The target is a repressor protein, or possibly one domain of it, and the binder is a 112-residue nanobody (VHH). Residues are numbered sequentially along each chain, not by an antibody numbering scheme.

Target sequence: MEPNILKAKIIQNGFNTRNFVKLLSESGASMNTATFYRKLNGTSEFTQTEISVIAKVLDLNPTDIMDIFFTANVS

Starting nanobody: EVQLVESGGGLVQAGGSLRLSCVASGIIVSSTPMAWYRQPPGNERDWVATIGLINTIYADSVKGRFTVSRDNAKNTLYLQMNSLEPEDTATYYCWDMNNDIWGQGTLVTVSS

Predicted structure:
């Protein structure tokens, strides 16, 4: 996945990581900040439910979803 | 101290309209990301809309019927609700995401 694109979308909507994680948790994708960073860094993967909630609350189009979550990344 | 006070709730017939207000103190609404949530009786809190600094994003169930706006002179966030349905019956809350502050809620009852 592409963590920098996701971070950019979060910032564009006026969030920081902490309040975004609270938004996810209040919207059906419960997680804490540590879990969010592990998934962002690729240590674990976002579930289908989590991707769906993220896409909903950020109003991501299908291209954004593909670019963020389904693109191979080399760090 | 941050305070949020919702008002404007009440009883309305299906198909009707209602405008909710969230008056803020201790923050500046125009520079604070905020959200509207609702809690139907006996159910969990549901996301309604997120009001960012640039965008407003709506839940699919309310898109096209609900509109968020700000009045910066009054430091107030509004939720205009049109074409109300009985499923919209809930206590509506505004939320300051940065400070994790919720209002007390205002009850909306939509009769069939």

The site spans the target's N13, the loop residues G14 and F15, a helical face carrying N19, K22, L23, E26 and S27, and a second patch from K56 to D59. At the start, the nanobody's CDR1 and CDR2 cover the loop, CDR3 lies against the helical face, and CDR2 and the framework reach the second patch.

Every structure and outcome here comes from prediction, and no affinity has been measured. Each step mutates the current lead and is compared with it.

## Step 1: positions 54 and 95

The mutations are I to L at position 54 in CDR2 and W to Y at position 95 in CDR3, and the variant comes out ahead in the prediction. L54 packs against the target's Q12, which isoleucine only grazed. Y95 gives up tryptophan's packing on target K22, L23 and E26, and just brushes R18 and K22. The pose shifts: framework W47 moves from target K56 and V57 onto L23 and E26, and the hydrogen bond from framework Y37 switches from S27 to E26. The gain may owe as much to this reseating as to either side chain. Both mutations are carried forward.

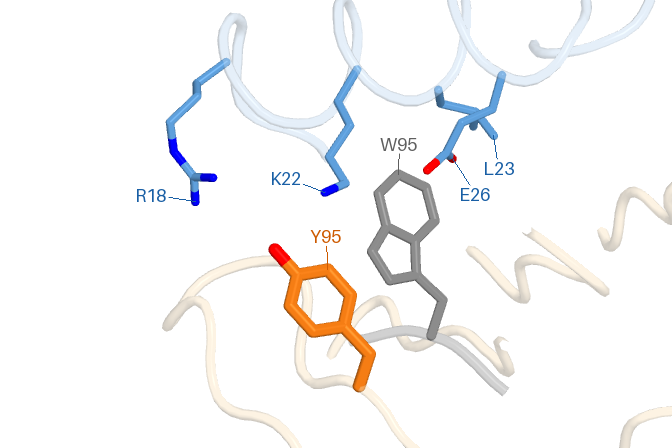
W to Y at position 95, with the old side chain gray, the new one orange, and target R18, K22, L23 and E26 blue. The close-ups each come from a single predicted structure, whose polar contacts are dashed; a bond that most other predictions lack is treated as absent in the text.

## Step 2: positions 50 and 53

With T to Y at position 50 and L to P at position 53, both in CDR2, predicted binding is far weaker. No reliable pose emerges. In the current lead, T50 rests on target F15 and L23, where a large ring may not fit, and L53 forms a backbone-to-backbone hydrogen bond with target N13. Neither mutation is kept.

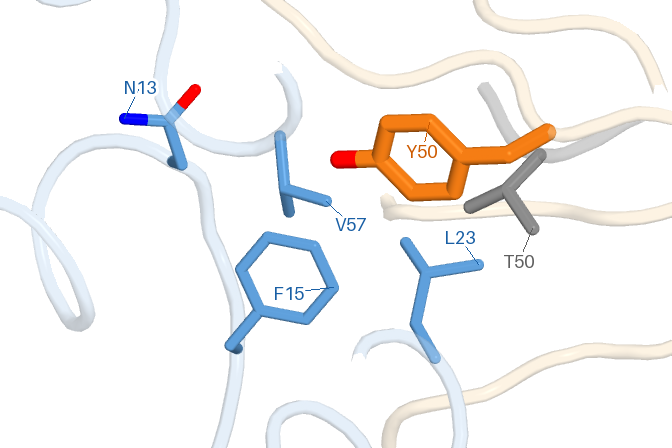
T to Y at position 50, near target N13, F15, L23 and V57.

## Step 3: positions 53 and 98

Pairing L to P at position 53 with N to T at position 98 in CDR3 gives a design that ranks worse. P53 still packs on target N13 and G14, but the backbone hydrogen bond is gone, plausibly because proline has no amide hydrogen to donate. T98 also loses asparagine's hydrogen bond to target N19. Either loss could matter, and the current lead stays.

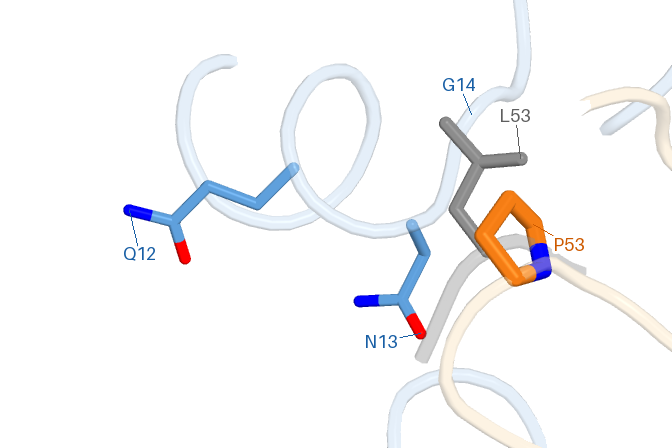
L to P at position 53, beside target Q12, N13 and G14.

## Step 4: positions 57 and 95

After I to V at position 57 in CDR2 and Y to Q at position 95, the nanobody is expected to be a stronger binder. Its smaller V57 keeps contact with the target's V57 but leaves K56, while Q95 only skims target K22. The nanobody's L54 and N55 gain backbone hydrogen bonds to target N13, so the benefit may come from CDR2 settling more closely. This becomes the current lead.

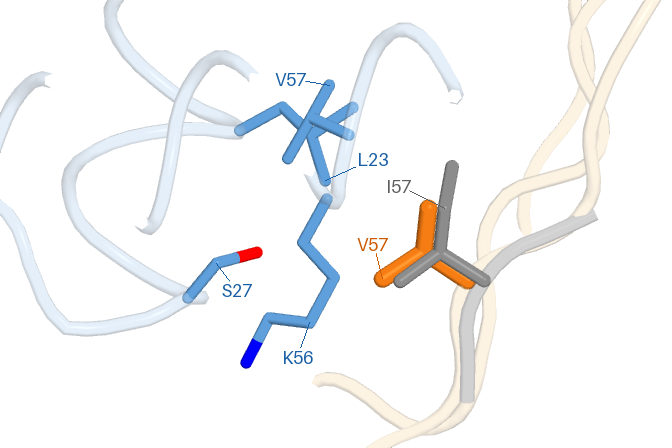
I to V at position 57, with target L23, S27, K56 and V57.

## Step 5: positions 52 and 53

G to V at position 52 and L to Y at position 53 leave the design far inferior by the score. The complex cannot be placed with confidence. G52 lay just within reach of target N13 and F15, so a branched side chain may crowd that spot, and tyrosine may disturb the fit L53 had on N13 and G14. Both are dropped.

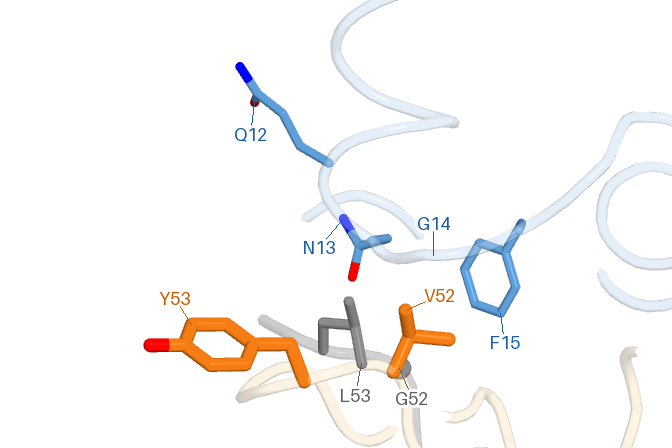
L to Y at position 53 and G to V at position 52, overlaid on the earlier pose by target Q12, N13, G14 and F15.

## Step 6: positions 33, 52 and 100

This step combines P to V at position 33 in CDR1, G to A at position 52 and D to E at position 100 in CDR3, and it ranks better. V33 covers target G14 and F15 as proline did. Alanine's methyl group packs on N13 and F15, which glycine hardly reached. The longer E100 forms a salt bridge with target R18, where aspartate made only glancing contact.

Elsewhere, the nanobody's M97 gains a backbone hydrogen bond to N19, while Y37 loses packing on E26, T50 leaves F15, and L54 loses its bond to N13. The methyl and the salt bridge are both plausible contributors, though neither is isolated. All three mutations are kept.

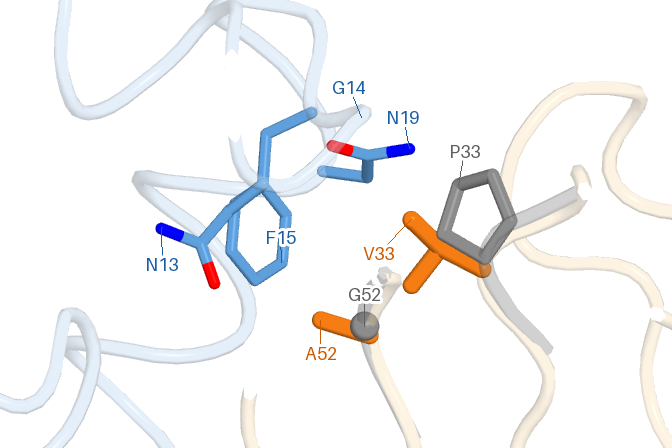
P to V at position 33 and G to A at position 52, with target N13, G14, F15 and N19.

## Step 7: positions 53 and 100

Predicted binding is weaker with L to T at position 53 and E to Y at position 100. T53 keeps the backbone bond to target N13 and adds another hydrogen bond, but both it and the nanobody's V33 lose packing on G14. Y100 lies against target R18 and bonds to the N19 backbone, at the cost of the salt bridge. The new contacts apparently do not repay the lost packing and charge pairing, so the current lead holds.

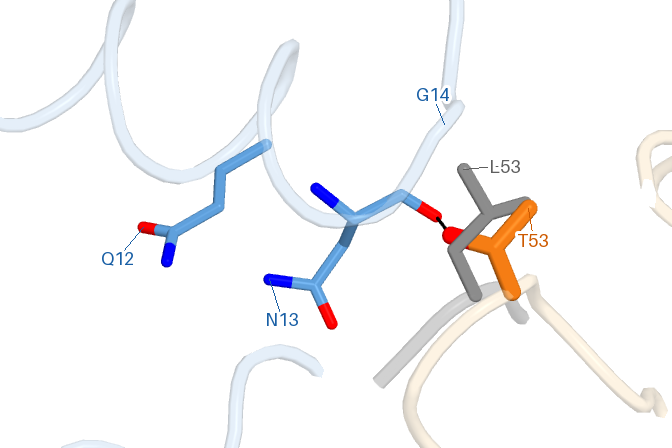
L to T at position 53, next to target Q12, N13 and G14.

## Step 8: positions 52, 54 and 98

A to T at position 52, L to D at position 54 and N to P at position 98 put the variant far behind in the prediction. T52 keeps its packing and adds a hydrogen bond to target N13. However, D54 retains little of leucine's contact with target Q12 and N13, and both P98 and the neighboring M97 lack the earlier hydrogen bonds to N19. Loosening both loops together probably outweighs the added bond. None is adopted.

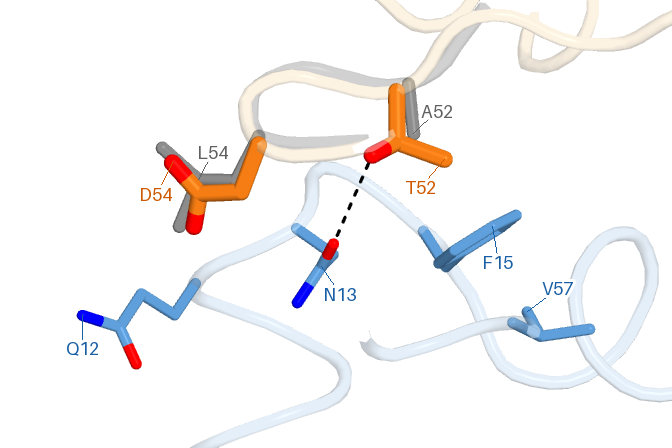
A to T at position 52 and L to D at position 54, with target Q12, N13, F15 and V57.

## Step 9: positions 95 and 97

With Q to Y at position 95 and M to E at position 97 in CDR3, the design is superior by the score. Y95, like glutamine, scarcely meets target K22. E97 preserves methionine's packing and backbone bond at N19, and adds packing and a salt bridge with K22. Framework Y37 also gains a hydrogen bond to K22, while N98 loses its bond to N19. Engaging the lysine is the likeliest benefit, even though E97 sits near the like-charged target E26. Both mutations enter the current lead.

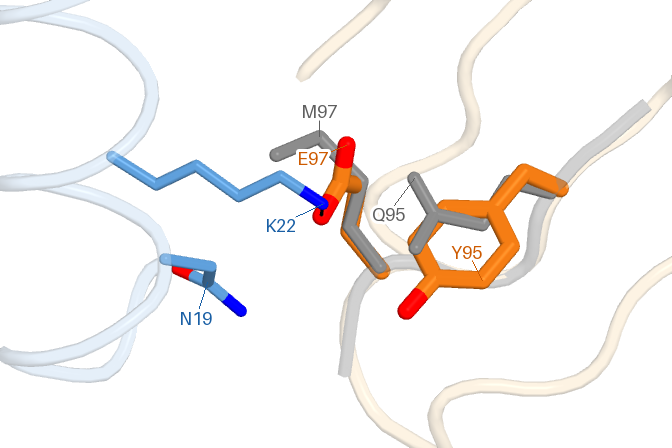
M to E at position 97 and Q to Y at position 95, with target N19 and K22.

## Step 10: positions 52 and 53

A variant carrying A to L at position 52 and L to E at position 53 ranks far worse. It has no dependable pose. Leucine may be too large for alanine's place against target N13 and F15, and glutamate puts a charge where L53 packed on the uncharged N13 and G14. The variant is set aside.

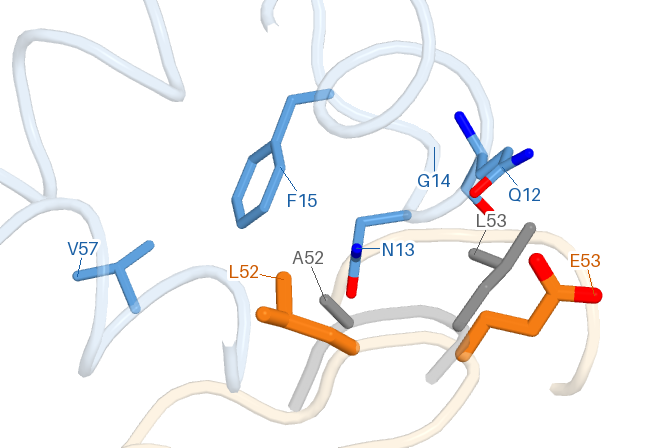
A to L at position 52 and L to E at position 53, overlaid on the earlier pose near target Q12 to F15 and V57.

## Step 11: positions 52, 97 and 100

The mutations are A to P at position 52, E to M at position 97 and E to D at position 100, and the result is expected to be a much weaker binder. P52 retains alanine's contacts. M97 packs on target N19 and K22 but cannot form a salt bridge, and the shorter D100 makes no stable contact with the target. Y37 loses its bond to K22, although N98 regains one to N19. Losing both salt bridges is a likely cause, and the current lead is retained.

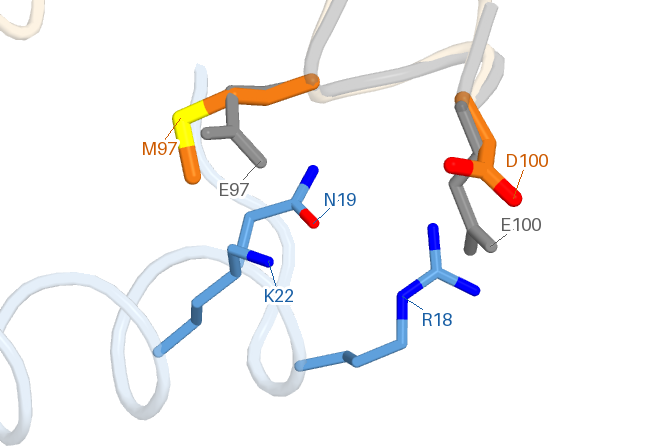
E to M at position 97 and E to D at position 100, with target R18, N19 and K22.

## Step 12: positions 33, 52 and 97

V to P at position 33, A to G at position 52 and E to M at position 97 restore three starting residues, and the design comes out behind in the prediction. P33 packs as valine did, but G52 largely lets go of target N13 and F15, and M97 and Y37 both lose their hold on K22. Renewed contacts from T50 and M97 to F15, and from N98 to N19, seem insufficient to compensate. The reversions are discarded.

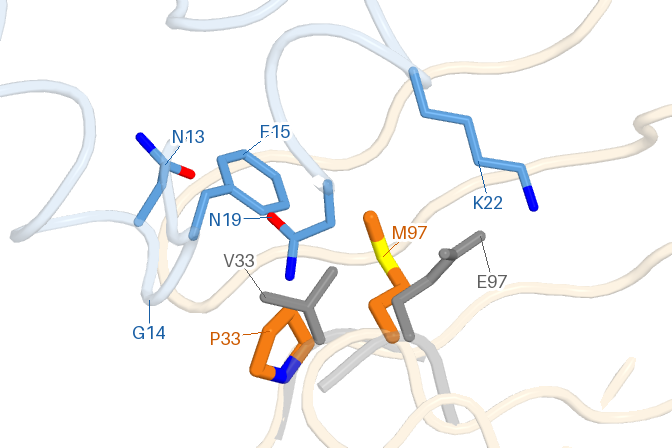
E to M at position 97 and V to P at position 33, with target N13, G14, F15, N19 and K22.

## Step 13: positions 55 and 100

N to Y at position 55 in CDR2, together with E to D at position 100, makes predicted binding much weaker. No convincing pose is found. In the current lead, N55 hydrogen-bonds to the backbone of target K56 and V57 and packs on D59, an arrangement a bulky ring is unlikely to reproduce. Aspartate may also fall short of target R18. Neither change survives.

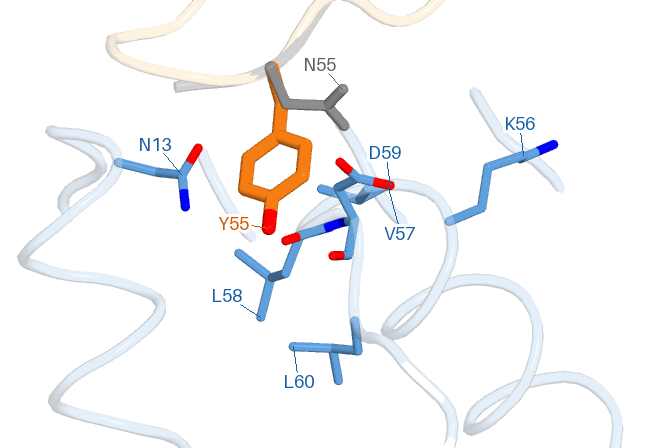
N to Y at position 55, overlaid on the earlier pose by target N13 and K56 to L60.

## Step 14: positions 33 and 95

With V to P at position 33 and Y to W at position 95, the design is far inferior by the score. P33 still covers target G14 and F15, and W95 only grazes K22, as tyrosine did. The nanobody's E97 loses packing on K22, but T50, L54 and N98 each gain a contact. These small changes do not explain so large a drop. The current lead is unchanged.

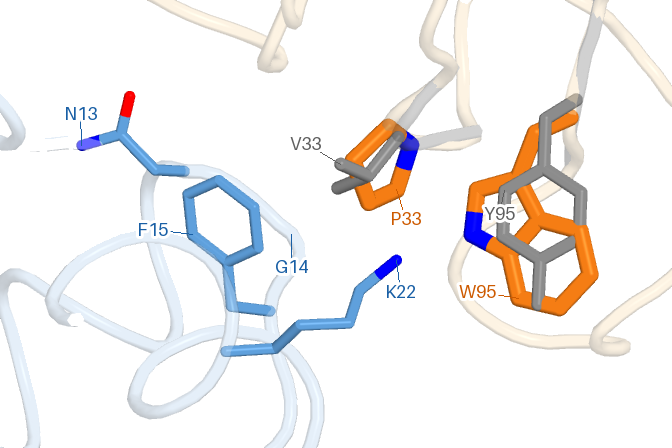
V to P at position 33 and Y to W at position 95, with target N13, G14, F15 and K22.

## Step 15: positions 52, 55 and 100

Combining A to Q at position 52, N to K at position 55 and E to D at position 100 ranks far worse. The prediction settles on no trustworthy pose. Glutamine may overfill the space by target N13 and F15, lysine lacks the compact amide that bonded to the target backbone, and aspartate puts the R18 salt bridge at risk. The blame cannot be divided, and all three are rejected.

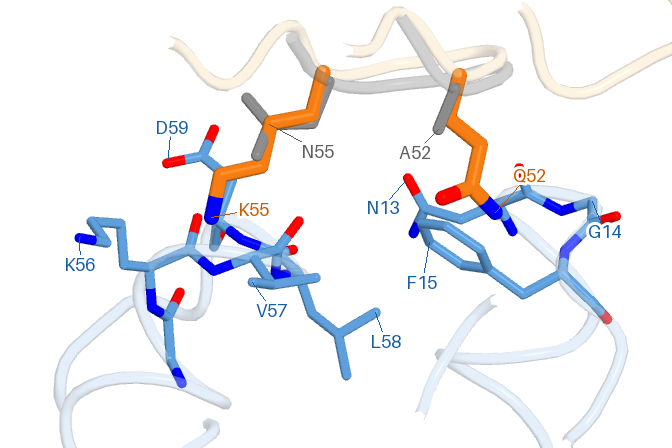
N to K at position 55 and A to Q at position 52, overlaid on the earlier pose near target N13 to F15 and A55 to D59.

## Step 16: positions 50, 54 and 95

T to I at position 50, L to V at position 54 and Y to F at position 95 leave the nanobody far behind in the prediction. Its placement is uncertain. T50 packed on target L23 and L54 on Q12, while Y95 had little contact. Isoleucine may crowd the first spot and valine may underfill the second, but without a pose these are guesses. Nothing is carried forward.

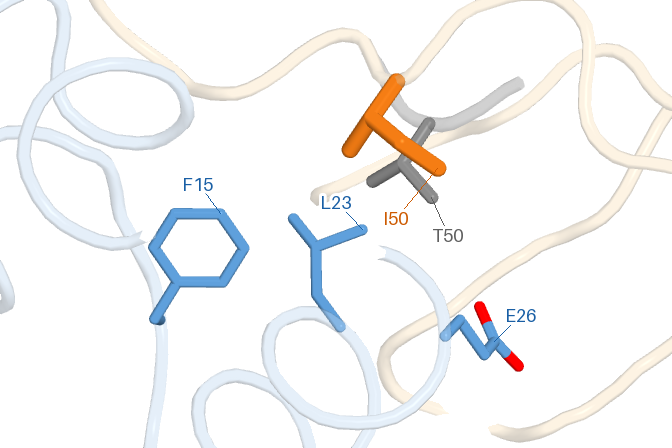
T to I at position 50, with target F15, L23 and E26.

## Step 17: positions 50 and 100

After T to V at position 50 and E to R at position 100, the design is expected to bind much more weakly. V50 keeps contact with target L23 and adds F15. R100 replaces the salt bridge with a positive charge beside target R18. The nanobody's E97 also loses its backbone bond to N19 and its packing on K22, and N98 loses a bond to the G14 backbone. Repulsion that unsettles CDR3 is a reasonable reading, though valine's share is unknown. The current lead stands.

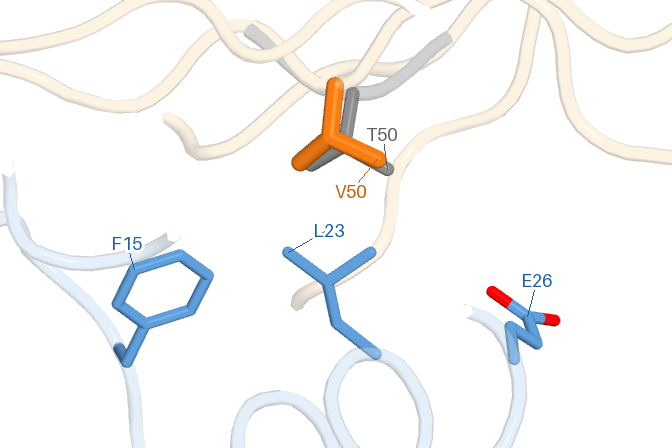
T to V at position 50, with target F15, L23 and E26.

## What the target wants

The best design comes from step 9. It ranks far better than the start and has a confidently predicted interface. It differs from the starting nanobody by V33, A52, L54, V57, Y95, E97 and E100.

Final nanobody: EVQLVESGGGLVQAGGSLRLSCVASGIIVSSTVMAWYRQPPGNERDWVATIALLNTVYADSVKGRFTVSRDNAKNTLYLQMNSLEPEDTATYYCYDENNEIWGQGTLVTVSS

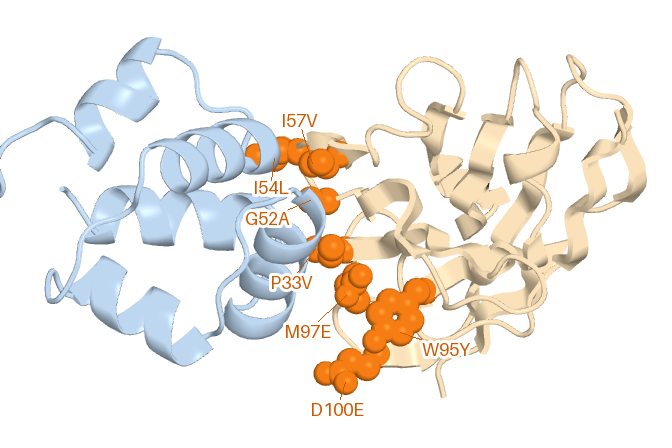
The final complex, with the target pale blue, the nanobody pale orange and the side chains changed from the start as orange spheres.

Every step changes several residues, so single-position preferences are inferences. In CDR3, the predictions favor glutamates at positions 97 and 100, long enough to pair with target K22 and R18. Position 95 makes little direct contact, and tyrosine and glutamine each appear there in improved designs.

Around target Q12 to F15, they favor close nonpolar packing: valine at 33, a small alanine at 52, and leucines at 53 and 54, with the backbone of 53 free to bond to N13. The nanobody's N55 and N98 supply hydrogen bonds to the target backbone. Its T50, V57 and framework W47 cover target L23, while framework Y37 bonds to K22 and E26.

The predictions argue against residues larger than alanine at 52, proline at 53, and shortening, removing or reversing the acidic side chain at 100. Every variant that replaces T50, L53, N55 or N98 also ranks worse, so these are best kept.